# Mutating a nanobody against a cyanobacterial HicB-like antitoxin

The starting design is a nanobody modelled with its CDR2 and framework against a helix of the target, a HicB-like antitoxin domain-containing protein from Cyanobacteriota. Its CDR3 reaches from that helix to a nearby strand. All structures and binding changes here come from computational prediction rather than measurement.

Target sequence: MKNNSTLEYCLSLKYPISIYPEDEGGYTALIPDLPGCITQGETLEEVFVNIEEARELWIETVYNSSKKDISLPSKRQNTYG

Starting nanobody: QVQLQESGGGLVQAGGSLRLSCVASGRGSSISQMVWFRQAPGKERKFVAAIFDVITYYAESVKGRFTISRDNAKNTVHLQMNSLKPEDTAVYYCHSLMLRNGPRYWGKGTQVTVSS

The predicted pose of the binder on its target:
Amino acid sequence: MKNNSTLEYCLSLKYPISIYPEDEGGYTALIPDLPGCITQGETLEEVFVNIEEARELWIETVYNSSKKDISLPSKRQNTYG
Amino acid sequence: QVQLQESGGGLVQAGGSLRLSCVASGRGSSISQMVWFRQAPGKERKFVAAIFDVITYYAESVKGRFTISRDNAKNTVHLQMNSLKPEDTAVYYCHSLMLRNGPRYWGKGTQVTVSS
């Protein structure tokens, strides 16, 4: 990705999110395409806010790294043959 | 309430080494991801190094000189800083994306001063 315009582009990408209710309450959210992009929240509304902030920080961190290795969002898979 | 505590800073001559530590504590704390930032006086915080799960990332200015590592048994992340330069002088902060208050939580940091 190109450095000048690509941070804004990377921040605009829309990723699938996995959300898991926890037995003891609350939720964990993660973005499988962004390894280690994970957060927690007490309610669904809170976890959506937190995962969006985590996504932004993850992308900014990796974008500013020597690697700049940011995966594109996965597509929903078609499982019918 | 989850807290992060940075330590290991100090005064060192150029070419020297320091090892910073970041200890996570509190309910729900996790160190599977951690980012080190630094901030020189009058400047904005800048990314230094990160560990996201098992993948490490480095700013170009520190690649090859700094190494981030994780000790899960002690709930601690380390930043080994070698071949230090005066330009590395800053307050160093660790920051975690996983904490409930994490995106907004910043500790006091640890001062690193590299003399020429």

Numbering is sequential along each chain, not by an antibody scheme. The nanobody's F37, F47, F52 and L97 cover a largely nonpolar stretch of the target that includes A54, L57, W58, T61 and V62. Its R100 and R104 form salt bridges with target E42 and E53, respectively. Each design mutates the parent sequence, the best so far, and is compared with it.

## Design 1: F52A

With F52A, predicted binding is much weaker. In the parent, this CDR2 phenylalanine rests against target W58, T61 and V62, while the mutant has no reliable pose. A methyl group covers far less surface than a ring, which probably accounts for the loss.

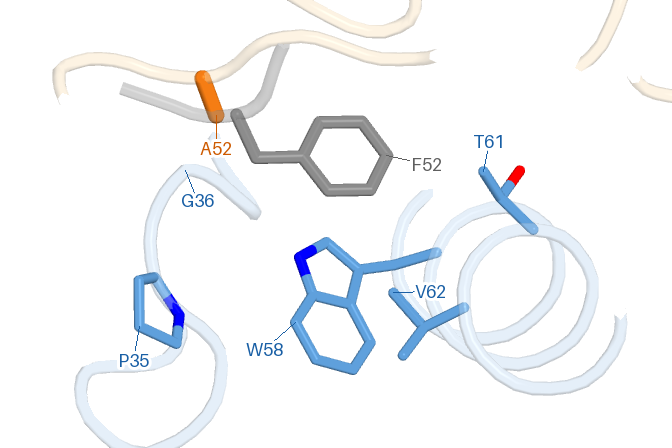
F52A is overlaid on the parent's pose near target W58, T61 and V62, with the old side chain gray, the new one orange and target residues blue. In every panel, a dashed line is a polar contact in that particular model; a bond that most other predictions lack is treated as absent in the text.

## Design 2: D53G

D53G leaves predicted binding about the same. The CDR2 aspartate only grazes target G36, and glycine makes no consistent contact, so the acid seems to contribute little. The parent is kept.

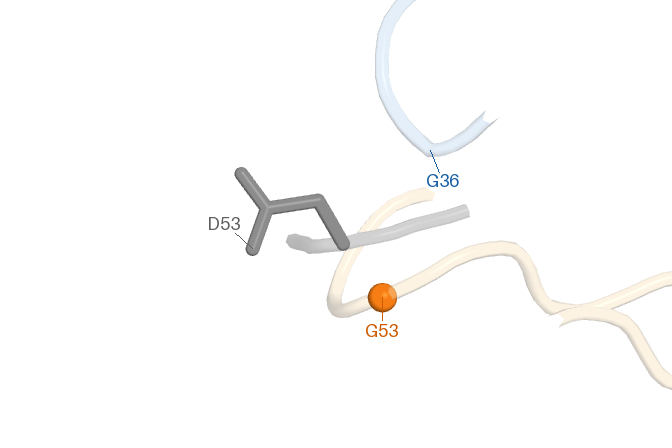
D53G is shown beside target G36.

## Design 3: G28D/I55A/P103Y

The G28D/I55A/P103Y design is expected to be a stronger binder and becomes the parent sequence. Previously, G28 in CDR1 brushed target Q40, I55 in CDR2 lay against target P35, and P103 in CDR3 met target E53. None of the replacements touches the target consistently, so the contacts do not explain the gain, and no single mutation can be credited.

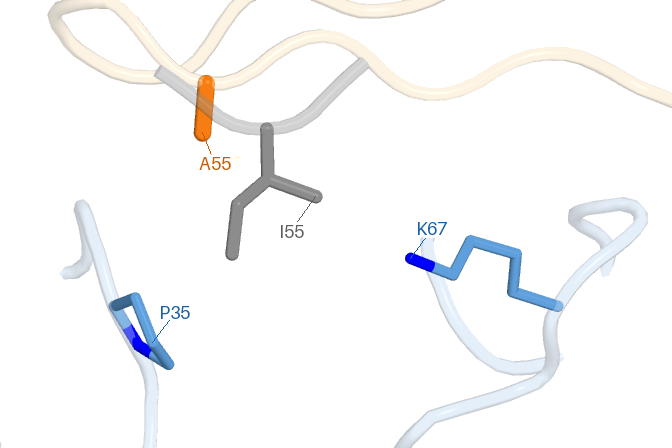
I55A is shown with target P35 and K67.

## Design 4: F52A

In the new parent, F52A ranks far lower. The ring here contacts target G36, W58 and T61, spanning a loop and the helix. With alanine the complex cannot be placed confidently, suggesting that this span helps seat the nanobody.

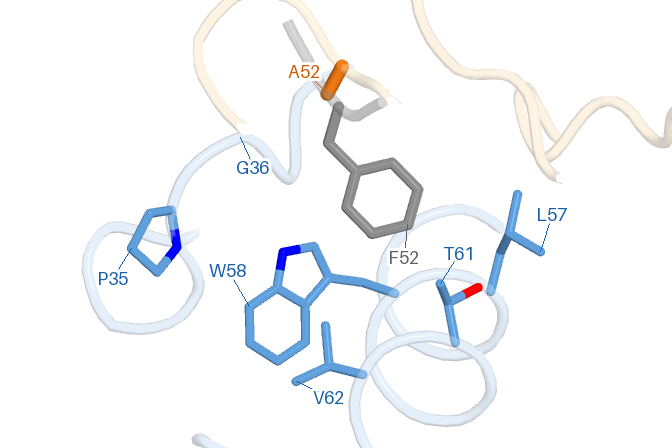
F52A is overlaid on the parent's pose near target G36, W58 and T61.

## Design 5: F52N

The predicted effect of F52N is strongly negative. Asparagine retains none of the ring's contacts, the pose shifts, and the nanobody's R100 loses its salt bridge to target E42. A small polar amide is probably a poor match for the surface around target W58.

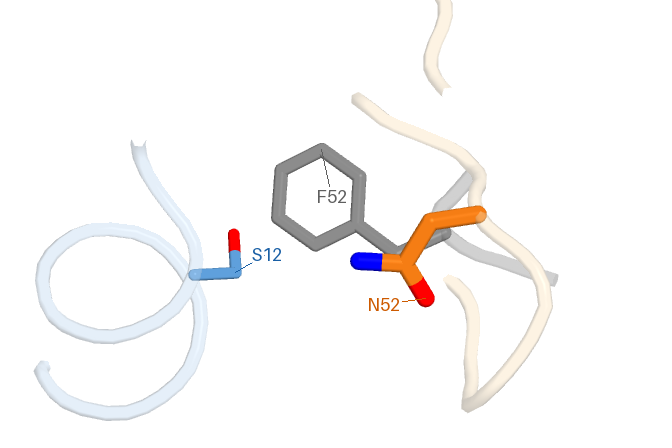
F52N is shown near target S12, with the parent overlaid on the new pose.

## Design 6: F52T

F52T is expected to be a much weaker binder. No dependable pose emerges to replace the packing against target G36, W58 and T61. Threonine has some nonpolar surface, but its short, branched side chain presumably lacks the ring's reach.

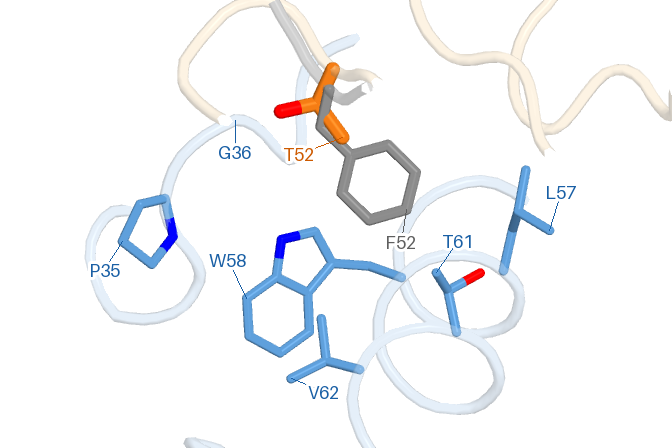
F52T is overlaid on the parent's pose near target G36, W58 and T61.

## Design 7: A59V

A59V ranks about level with the parent, which is retained. This CDR2 alanine lightly touches target N64, S65 and S66, and valine just reaches the first two. Extra nonpolar bulk apparently gains little at this polar edge.

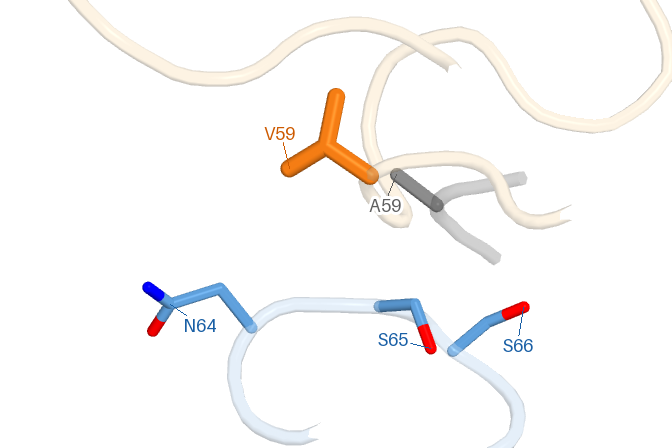
A59V is shown beside target N64, S65 and S66.

## Design 8: M98N/L99T/G102H

Predicted binding is far weaker with M98N/L99T/G102H, all in CDR3. The parent's L99 packs against and hydrogen-bonds to both T39 and Q40 on the target strand, whereas threonine holds only T39. N98 loses methionine's slight contact with target T39. H102 goes beyond glycine's glancing contacts, packing against target V49, N50 and E53 and hydrogen-bonding to N50.

Among other changes, the nanobody's V35 leaves target L57, and its Y58 trades a backbone bond with target S66 for one with S65. Looser backbone pairing may outweigh the histidine's gains, though the mutations are not separated.

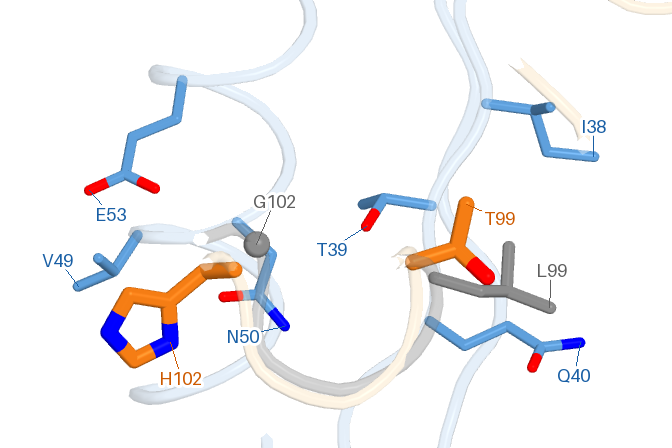
L99T and G102H are shown with target T39, Q40, V49, N50 and E53.

## Design 9: Y57L

Y57L ranks much lower. The CDR2 tyrosine lies against target V62 and S65, where the helix gives way to a loop, and the leucine mutant has no trustworthy pose. Hydrophobicity alone seems insufficient: the flat ring, its hydroxyl or both may matter.

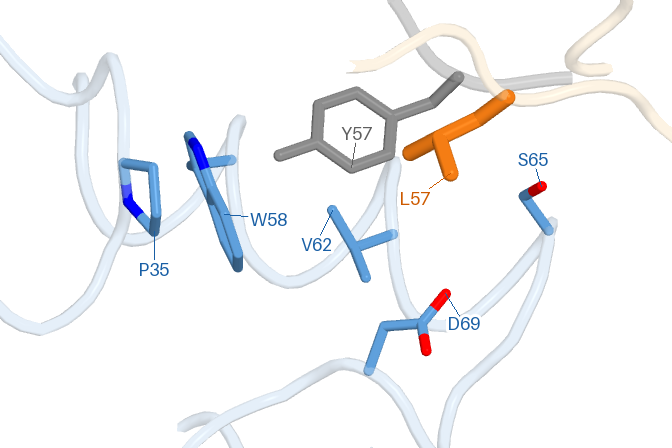
Y57L is shown near target W58, V62 and S65.

## Design 10: Y58V/L97D/R100G

Y58V/L97D/R100G has a large negative predicted effect. In the parent, Y58 of CDR2 bonds through its backbone to target S66. In CDR3, L97 packs against target E53, A54 and L57, while R100 hydrogen-bonds to target Q40 and N50 and pairs with E42.

The mutant's pose is too uncertain to assign contacts. Placing an acid beside target E53 and removing a salt bridge are both plausible costs, but neither is isolated.

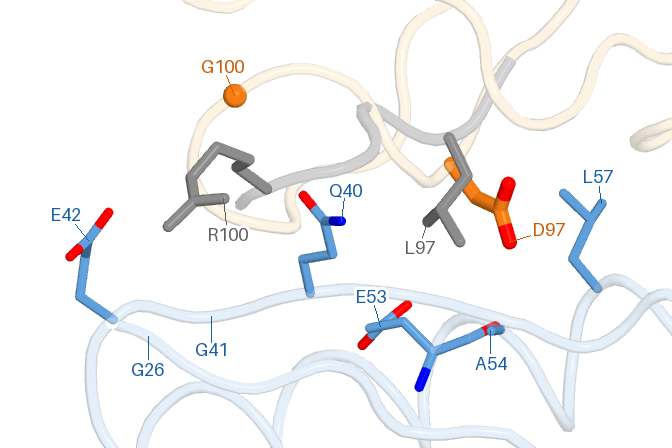
L97D and R100G are overlaid on the parent's pose near target Q40, E42, E53, A54 and L57.

## Design 11: V35T/L99D/R100Y

The V35T/L99D/R100Y design is expected to bind far more weakly. V35 in CDR1 packs against target L57 and T61, but the more polar threonine only skims T61. D99 loses leucine's hold on target T39 and Q40. Y100 rests on target Q40 without arginine's hydrogen bonds or its salt bridge to E42. The mutations probably loosen contact with helix and strand together.

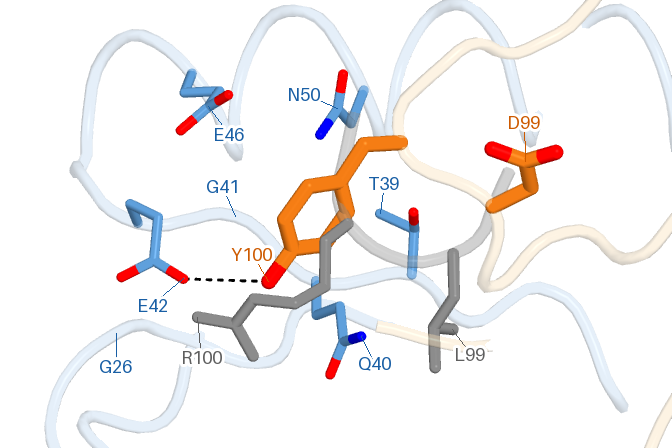
R100Y and L99D are shown with target T39, Q40, E42 and N50.

## Design 12: Q33M

With Q33M, predicted binding is stronger, and the mutation joins the parent sequence. The CDR1 glutamine sits against target A54 and L57. Methionine keeps both contacts and adds target W58. It is similarly long and flexible, but has no amide needing hydrogen-bond partners, so it likely suits this hydrophobic patch better.

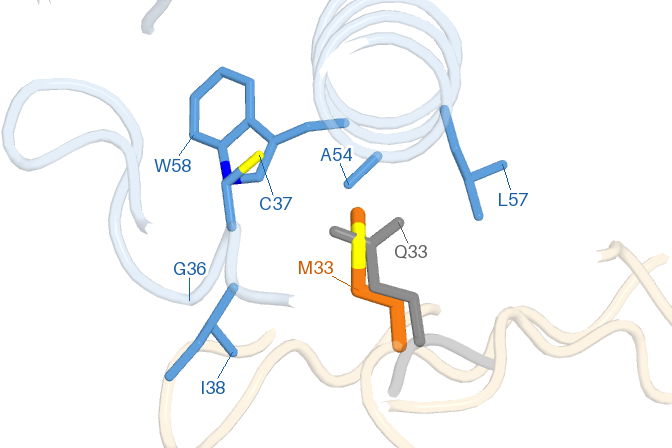
Q33M is shown with target A54, L57 and W58.

## Design 13: F52A/D53G/M98G

F52A/D53G/M98G ranks far below the new parent. A52 gives up target W58 and T61 and only brushes P35 and G36. G53 loses a faint contact with target G36, while G98 skims the strand that methionine grazed. The pose shifts, M33 leaves target A54 and L57, and Y58 loses a hydrogen bond to target S66. Losing the ring may contribute, as may the flexibility of two added glycines.

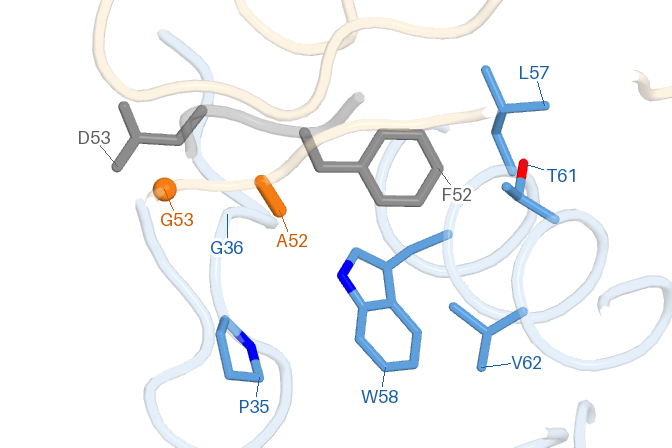
F52A and D53G are shown near target P35, G36, W58 and T61.

## Design 14: F52A/D53G/Y103R

For F52A/D53G/Y103R, the predicted effect is roughly neutral, and the parent stays. A52 keeps only target G36, which G53 grazes as aspartate did. Neither tyrosine nor arginine at nanobody position 103 makes a lasting contact. M33 exchanges target A54 for T61, and R100 loses its hydrogen bond to target Q40.

The contacts do not explain why losing the ring is tolerated here. Arginine might complement the target's acidic surface from a distance, but this is conjecture.

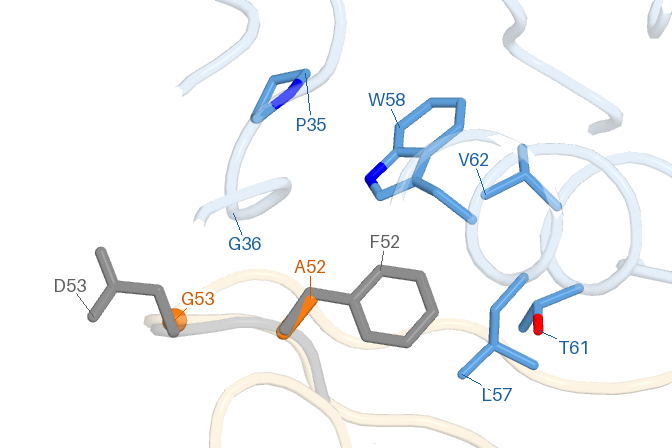
F52A and D53G are shown near target G36, W58 and T61.

## Design 15: L97W/N101D/R104Y

Predicted binding is much weaker for L97W/N101D/R104Y, all in CDR3. The parent's L97 fits against target E53 and A54, and N101 just reaches target N50. R104 lies along target L57 and forms salt bridges with target E53 and E60. The mutant yields no convincing pose. Tryptophan may crowd the helix, while the other mutations make the loop more negative beside acidic residues.

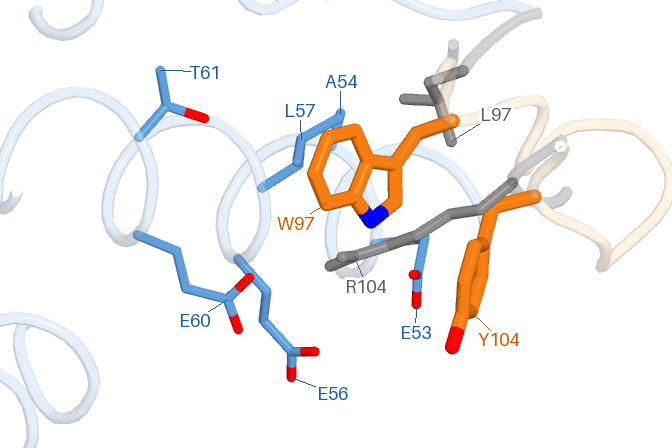
R104Y and L97W are overlaid on the parent's pose near target E53, A54, L57 and E60.

## Design 16: F52A

F52A alone, in the parent carrying M33, ranks lower. The ring's packing against target G36, W58 and T61 shrinks to light contact with P35 and G36, and the pose shifts. M33 moves from target A54 and L57 to T61 and a backbone bond with G36. The nanobody's I31 gains target I38, while its E60 loses target S66. These new contacts may partly cushion the loss, which is smaller than for F52A in earlier parents.

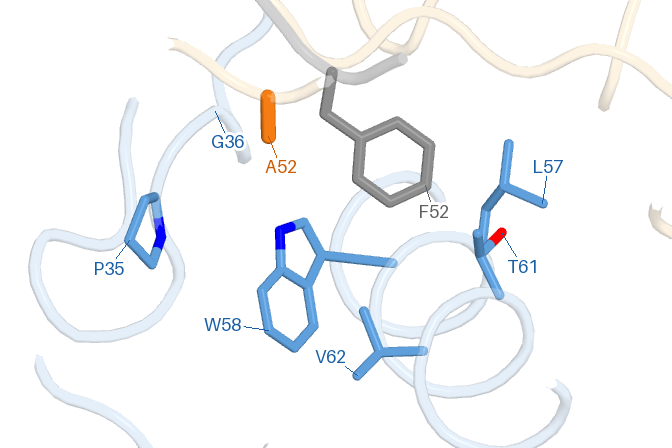
F52A is shown near target P35, G36, W58 and T61.

## What this target wants from a binder

The best sequence is design 12, carrying G28D/Q33M/I55A/P103Y. It is expected to be a much stronger binder than the start, with moderate confidence in the modelled interface.

Final nanobody: QVQLQESGGGLVQAGGSLRLSCVASGRDSSISMMVWFRQAPGKERKFVAAIFDVATYYAESVKGRFTISRDNAKNTVHLQMNSLKPEDTAVYYCHSLMLRNGYRYWGKGTQVTVSS

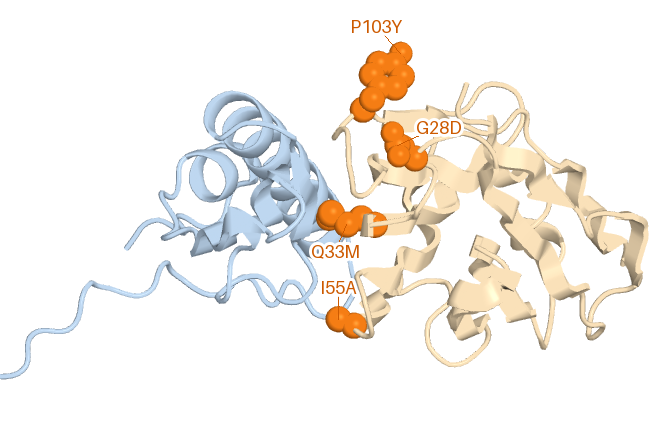
The final complex shows the target in pale blue and the nanobody in pale orange, with mutated side chains as orange spheres.

The predictions favor nonpolar cover for target A54, L57, W58 and T61, supplied by the nanobody's M33, V35, F47, F52 and L97, with Y57 extending it to target V62. Single mutations support methionine at nanobody position 33 and aromatic rings at 52 and 57, although one combination tolerates A52. Nanobody positions 53 and 59 accept the substitutions tried without benefit.

Around this patch, the favored designs pair the backbone of L99 with target T39 and Q40, and that of Y58 with target S66. They also keep R100 facing target E42, and R104 facing target E53 and E60. Evidence for these comes from combined mutations and is less specific.

On these predictions, the changes to avoid are small or polar residues against the hydrophobic patch, disruption of the backbone pairing, and loss of positive charge or added acids where CDR3 meets the target's glutamates.